The target is the DNA repair protein MmcB-related protein from Alphaproteobacteria.

Target sequence: MSEARSDKGTRLARGVQLLLHQMGYDSLTEVKLRIRRRVDVMGINDKGRIIVVEVKSGPADFRVDEKWTDYLEFCDEFYFAVDTDFPKDLLPEAQGLIVADNFGGAILRASADFNLNAARRRNVTLRFARIAARRLLDFENPMKEKFNVF

Starting minibinder sequence: MAIDFEDSPYLRGFRPEDKRRVRREAGPLIDIAEEVYEEEGLSPRDERQYEHAKDQVVRMFANRQRRRLAARR

All structures and binding changes described here are computed predictions, not measurements.

## Candidate 1: L29E, R59N

In the starting binder, L29 on helix 1 rests against target T84 and V99, while R59 on helix 2 hydrogen-bonds to target Q22. For the L29E/R59N variant, the predicted affinity declines, so the starting design remains the incumbent, the best so far.

The variant cannot be placed reliably on the target, leaving its contacts unknown. Glutamate probably pays to bury its charge beside a valine, and asparagine may be too short to reach target Q22.

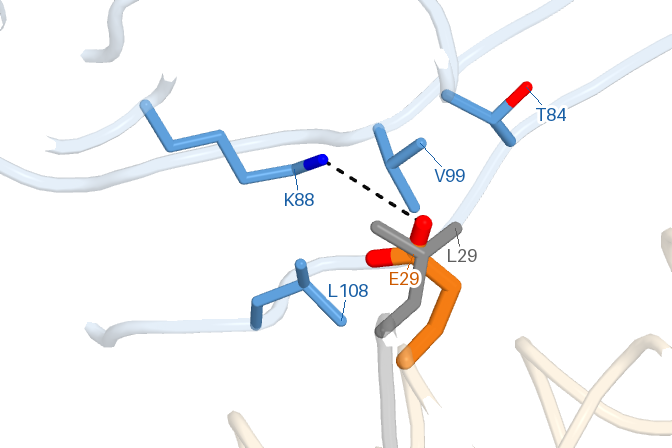
L29E near target T84 and V99, with the old side chain gray, the new one orange and target residues blue. Only one of the repeated predictions is pictured each time, with dashes for its possible hydrogen bonds; some don't hold up in repeat predictions, and the text doesn't count them.

## Candidate 2: H52R, A53G, R67H

Binder H52 has no stable contact, A53 grazes target A106 and I107, and R67 forms a salt bridge with target D101 while leaning on F103. Together, the mutations are predicted to make a tighter binder, which becomes the incumbent.

R52 stays free, G53 still grazes the target, and H67 keeps only the F103 contact. Binder Q49 loses a hydrogen bond to the target's I107 backbone, but Q56, V57 and R59 gain packing against target L19, A106 and Q22, respectively. Glycine may let helix 2 settle closer, though no mutation can be credited alone.

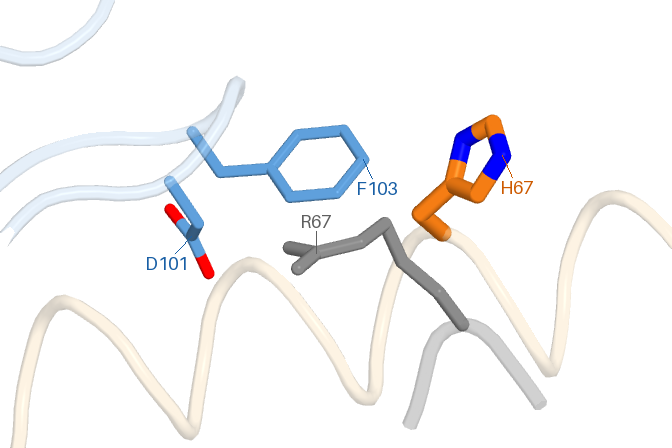
R67H beside target D101 and F103.

## Candidate 3: V36H, M60H

Binder V36 touches target R109, and M60 lies across target T84, V99, A100, D101, G104 and G105. Relative to the incumbent, modelled binding deteriorates sharply, and both mutations are dropped.

No dependable pose emerges. Methionine is flexible and nonpolar, which suits a patch of small side chains and exposed backbone. A rigid, polar histidine plausibly fits there poorly, although V36H may also contribute.

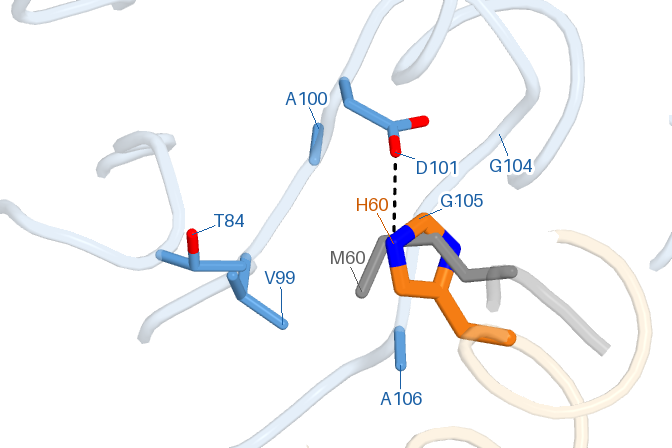
M60H among target V99, A100, D101 and G105.

## Candidate 4: G53A, V57I, H67R

Two mutations restore starting residues: at G53, which skims target A106 and I107, and at H67, which rests on target F103. The third enlarges V57, a neighbor of target A106. This variant is predicted to engage the target far less strongly than the incumbent and is discarded.

A53 skims the same residues, I57 only brushes target A106 and L108, and R67 meets F103 without recovering its salt bridge. Binder E35 pairs with target K88, while V36 leaves target R109. Added bulk at positions 53 and 57 may hold the helix off the target strand.

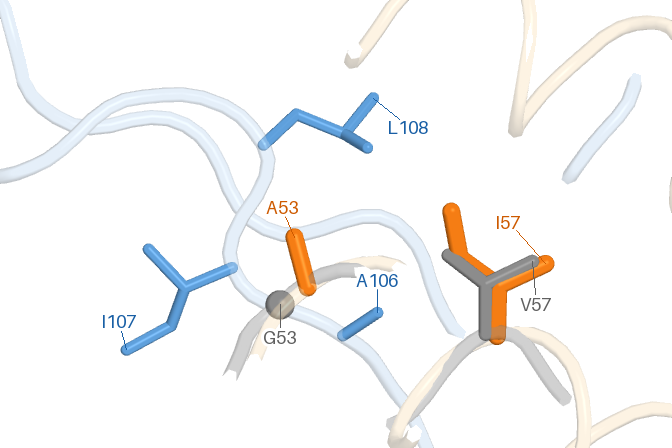
V57I and G53A facing target A106, I107 and L108.

## Candidate 5: Q56F, V57Y, M60L

Binder Q56 contacts target L19 and A106 and hydrogen-bonds to the I107 backbone. V57 also meets target A106, and M60 covers the patch around target V99. The variant shows greatly reduced binding in the prediction, so the incumbent stays.

Its pose is uncertain. Phenylalanine cannot supply glutamine's side-chain hydrogen bond, two aromatic rings may crowd the strand, and branched leucine may not lie as methionine does.

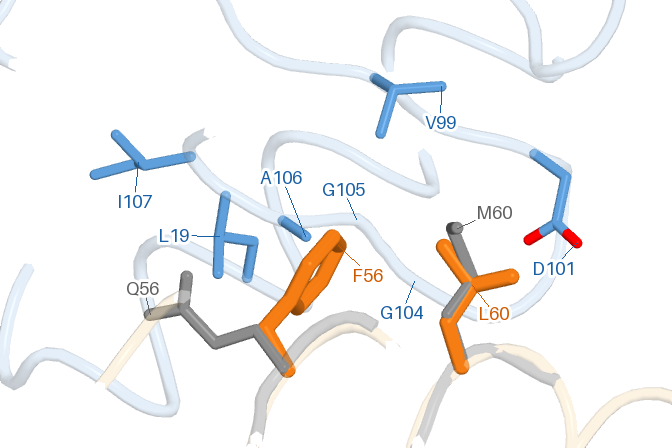
Q56F and M60L laid onto the earlier design's pose, near target L19, V99, A106 and I107.

## Candidate 6: Q56S, M60F

Here Q56, the partner of the target's I107 backbone, is shortened, and M60, over target V99 and G105, becomes aromatic. For this variant, computed affinity declines steeply, and neither mutation is kept.

There is no trustworthy pose to inspect. Serine probably cannot span the distance that glutamine does, and phenylalanine may be too broad for the methionine site despite being nonpolar.

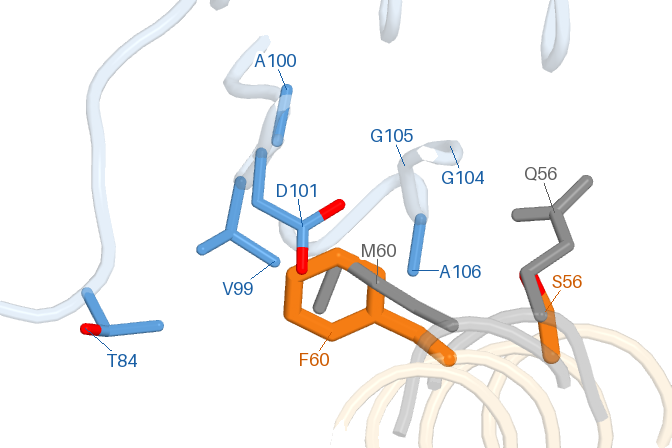
M60F and Q56S with target V99, G105 and A106.

## Candidate 7: E34R, L42P, R73Q

Binder E34 sits on helix 1, L42 and R73 lie in loops, and none holds a lasting contact with the target. The mutations are expected to make a tighter binder, and all three pass into the new incumbent.

The new residues also stay off the target, yet binder E35 gains a salt bridge to target K88 and Q49 gains contact with target A110. The effect seems indirect, perhaps through a stiffer loop or a more positive overall charge.

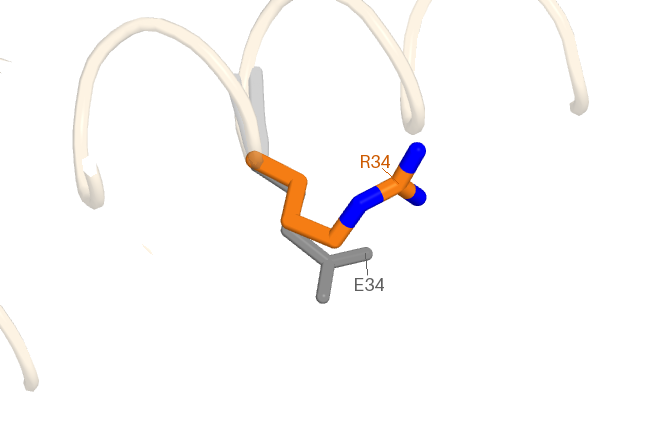
E34R, with no target residue close enough to draw.

## Candidate 8: V36A, N63Q

Binder V36 leans on target R109, and N63 hydrogen-bonds to the backbone of target F103. Relative to the incumbent, predicted binding is essentially unchanged, and the mutations are not adopted.

A36 still reaches R109, while Q63 only grazes target D101 and F103. The pose shifts: binder P28, L29 and I32 pick up target K88, L108 and L97, respectively, as L29 leaves target T84 and both I32 and E35 leave K88. These gains and losses may roughly cancel.

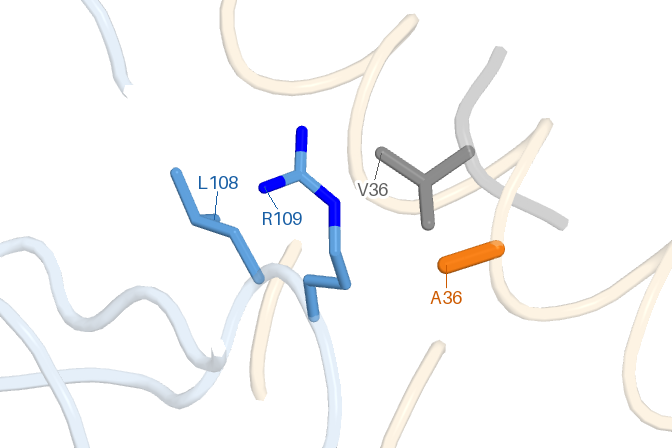
V36A beside target L108 and R109.

## Candidate 9: G27L, F61M

Binder G27 on helix 1 has no regular target partner, and F61 on helix 2 presses against target T84. The variant is modelled as engaging the target more strongly than the incumbent, and replaces it.

L27 remains off the interface, and M61 lightly touches target T84 and D101. Binder Q49 gains packing with target I107, while R64 loses it with target F103. These contacts do not clearly explain the gain; replacing glycine may steady helix 1, or methionine may ease the fit.

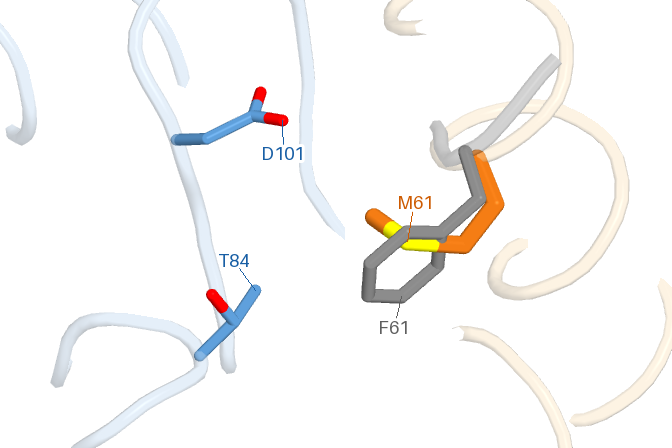
F61M near target T84 and D101.

## Candidate 10: Q49F, M60S

In the incumbent, Q49 again hydrogen-bonds to the target's I107 backbone, and it touches I107 and A110. M60 spans target V99, A100, D101, G104 and G105. The variant shows much weaker predicted binding and is set aside.

F49 lies against target I107, R109 and A110 without the hydrogen bond, and S60 reaches only target G105. Serine likely leaves the patch uncovered, a loss that the ring's packing apparently cannot offset.

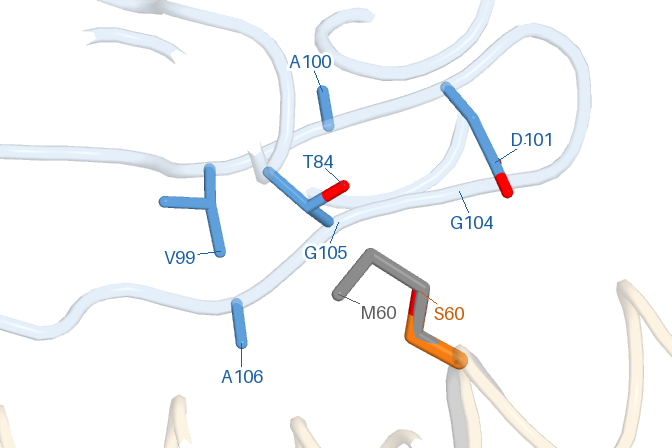
M60S over target V99, A100, D101 and G105.

## Candidate 11: E39A, D46A, K54A

Three charged residues on the binder's helices, none in persistent contact with the target, become alanine. For this variant, predicted affinity improves, and it takes over as the incumbent.

The alanines add no stable contacts, and binder Q49 loses its packing against target I107, so the interface does not explain the result. Alanine favors helices and may help the binder hold its shape.

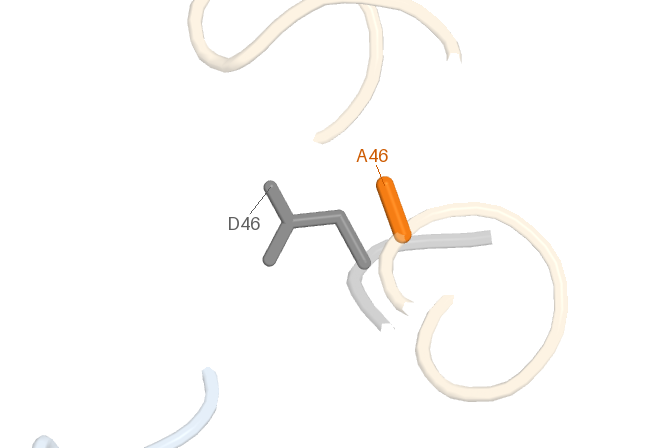
D46A, with no target residue near enough to show.

## Candidate 12: L29I, Q49V, Q56W

Binder L29 sits against target T84 and V99, while Q49 and Q56 both hydrogen-bond to the target's I107 backbone. The mutations are predicted to make a far looser binder, so the incumbent stands.

In a shifted pose, I29 keeps only T84, and V49 touches I107 without bonding to it. W56 spreads across the methionine's patch, binder M60 loses target V99 and A100, and V57 loses target A106. Tryptophan appears to displace its neighbor, showing how one residue can gain contacts at the expense of the whole interface.

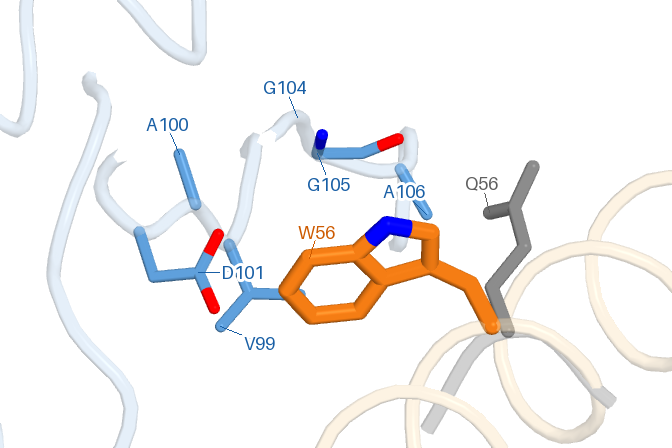
Q56W near target V99, G105 and A106, with the old binder laid onto the new pose.

## Candidate 13: Q49R, E51L, N63A

Binder Q49 bonds to the target's I107 backbone and touches A110, E51 has no stable partner, and N63 now only brushes target F103. Relative to the incumbent, computed binding holds about steady, and nothing is carried forward.

R49 keeps the A110 contact without the hydrogen bond, L51 stays free, and A63 still brushes F103. This suggests that the Q49 bond is dispensable, unless the other mutations compensate for it.

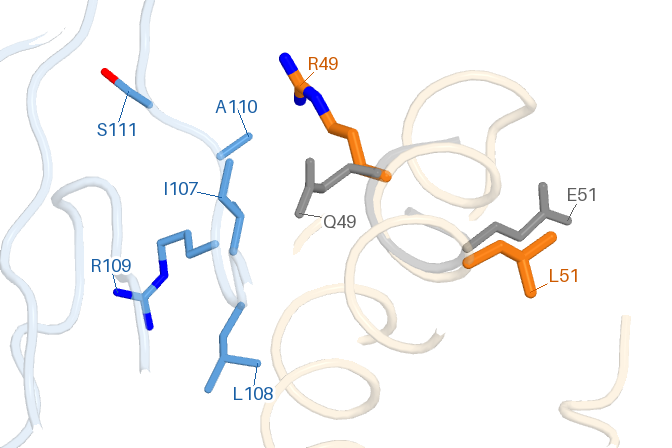
Q49R and E51L near target I107, R109 and A110.

## Candidate 14: Q49F, G53K, Q56L

Binder Q49 and Q56 hold the target's I107 backbone, and between them G53 lies close to target A106 and I107. The variant is expected to engage the target much less strongly than the incumbent and is dropped.

No reliable bound arrangement is found. Neither nonpolar replacement can make glutamine's hydrogen bond, and lysine probably lacks room where the helix passes the strand.

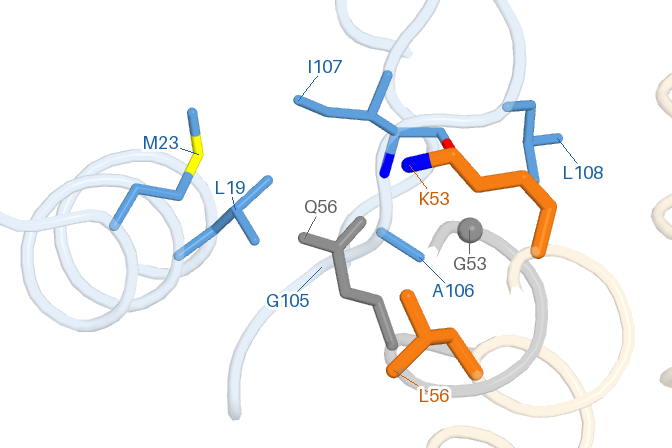
Q56L and G53K facing target L19, A106 and I107.

## Candidate 15: A33S, M60I

Binder A33 just reaches target L108, and M60 extends from target V99 to the glycines G104 and G105. The variant shows sharply reduced modelled binding, leaving the incumbent in place.

S33 hydrogen-bonds to the target's I107 backbone, while I60 keeps V99, A100 and D101 but misses the glycines. The pose moves: binder R59 gains a salt bridge to target D101, L29 trades target T84 and V99 for L108, and I32 loses target L91. The new polar bonds seem a poor exchange for the original nonpolar fit.

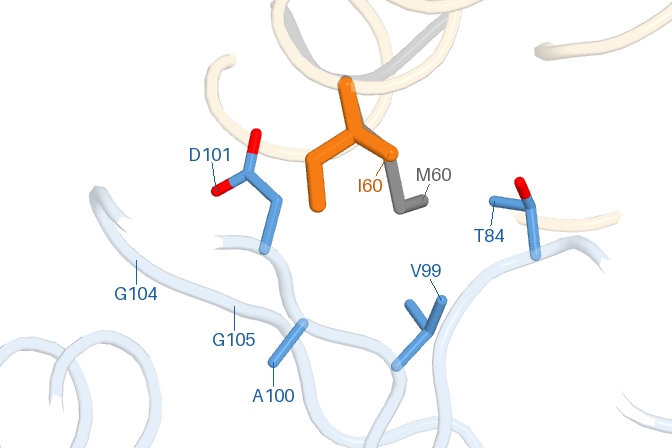
M60I near target V99, A100 and D101, with the old binder laid onto the new pose.

## Candidate 16: A33L, M60S, H67F

Binder A33 skims target L108, M60 covers the patch around target V99, and H67 rests on target F103. For this variant, predicted affinity falls a long way, and the incumbent is retained.

L33 now sits against L108 and F67 keeps F103, but S60 again touches only target G105. Binder E35 loses its salt bridge with target K88, and R64 its packing with target D101. Since M60S fares similarly with different companions in candidate 10, it is the likeliest cause.

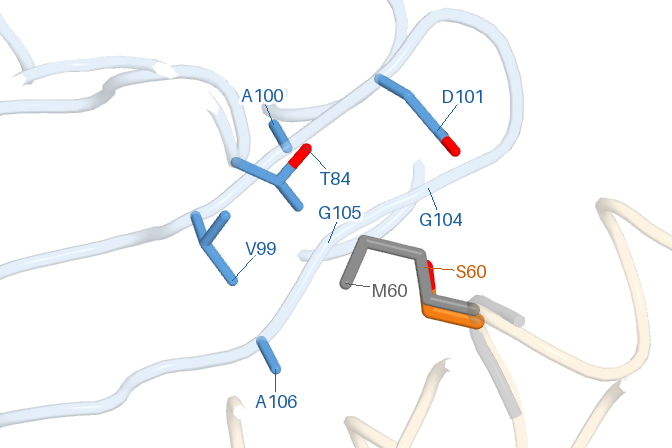
M60S beside target V99, D101 and G105.

## Candidate 17: E35Q, R59Y, R64F

Binder E35 pairs with target K88, and R59 hydrogen-bonds to target Q22. R64 both hydrogen-bonds to target T84 and forms a salt bridge with D101. The mutations are predicted to make a looser binder and are not kept.

Q35 has no lasting contact, Y59 touches Q22 without bonding, and F64 lies against target F103 instead. Binder I32 also loses target L91. Aromatic packing apparently does not replace the matched charges and hydrogen bonds.

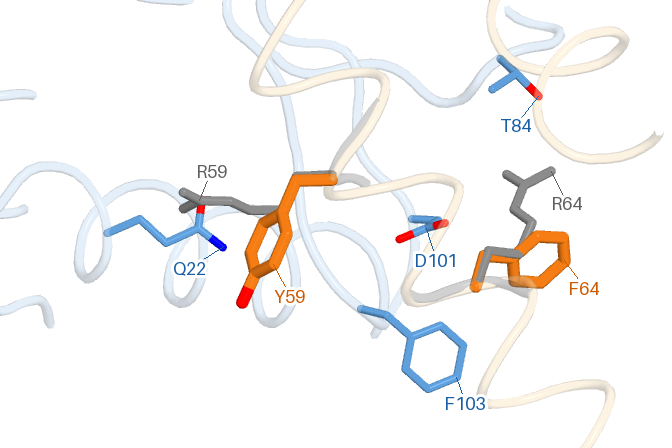
R64F and R59Y with target Q22, T84, D101 and F103.

## Candidate 18: A33D, R59M, M60N

Binder A33 lies near target L108, R59 bonds to target Q22, and M60 occupies the patch around target V99. Relative to the incumbent, predicted binding deteriorates severely, and the mutations are discarded.

The pose is unresolved. Aspartate and asparagine probably bring polar groups onto largely nonpolar surfaces, while methionine cannot reproduce arginine's hydrogen bond.

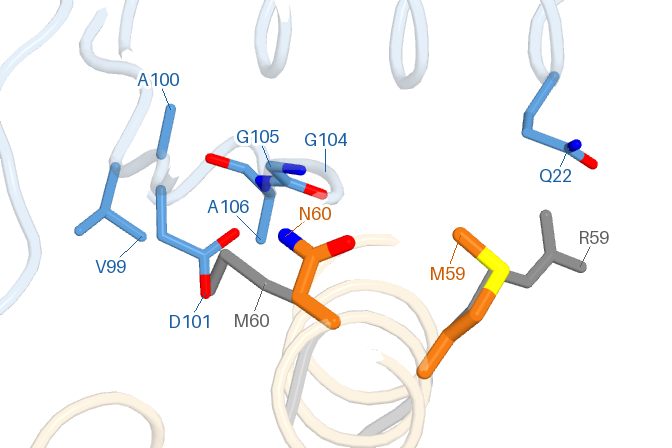
M60N and R59M laid onto the earlier design's pose, near target Q22, V99 and G105.

## The final design and what the target wants

Candidate 11 is the best overall, with a confidently modelled interface and far better predicted binding than the start. It carries G27L, E34R, E39A, L42P, D46A, H52R, A53G, K54A, F61M, R67H and R73Q.

Final sequence: MAIDFEDSPYLRGFRPEDKRRVRREALPLIDIAREVYEAEGPSPRAERQYERGADQVVRMMANRQRHRLAARQ

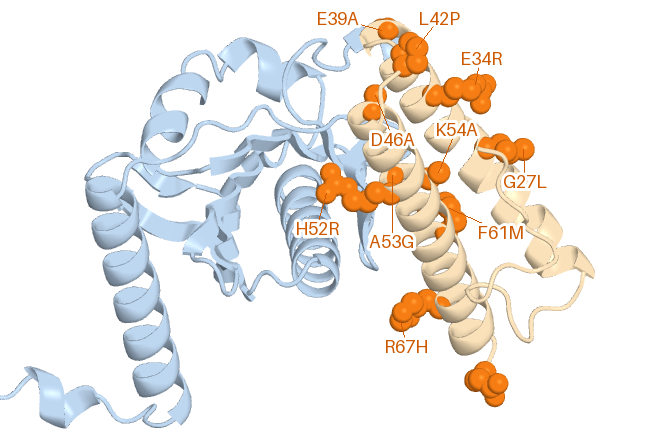
The final complex, with the target pale blue, the binder pale orange and side chains that differ from the start as orange spheres.

At the center of the interface, the predictions favor a slender, nonpolar methionine at binder position 60, covering target V99, A100, D101, G104 and G105. They also favor glutamine at 56, which touches target L19 and A106 and bonds to the I107 backbone. Every candidate that replaces either fares far worse, although none changes these positions alone. Nearby, glycine at 53 and valine at 57 appear to leave room for the target strand.

Around this center, the favored binder keeps nonpolar L29 against target T84 and V99, and I32 against target L91 and L108. Its charged residues have matching partners: E35 with target K88, R59 with target Q22, and R64 with target T84 and D101. Binder H67 rests on target F103, while positions 36, 49 and 63 seem more tolerant.

The predictions argue against adding bulk at binder positions 53, 56 and 57, placing acidic residues at 29 or 33, or trading the charged contacts for neutral or aromatic ones. The predicted gains come from groups of mutations at the edge of the interface or away from it, with M60 and Q56 left intact.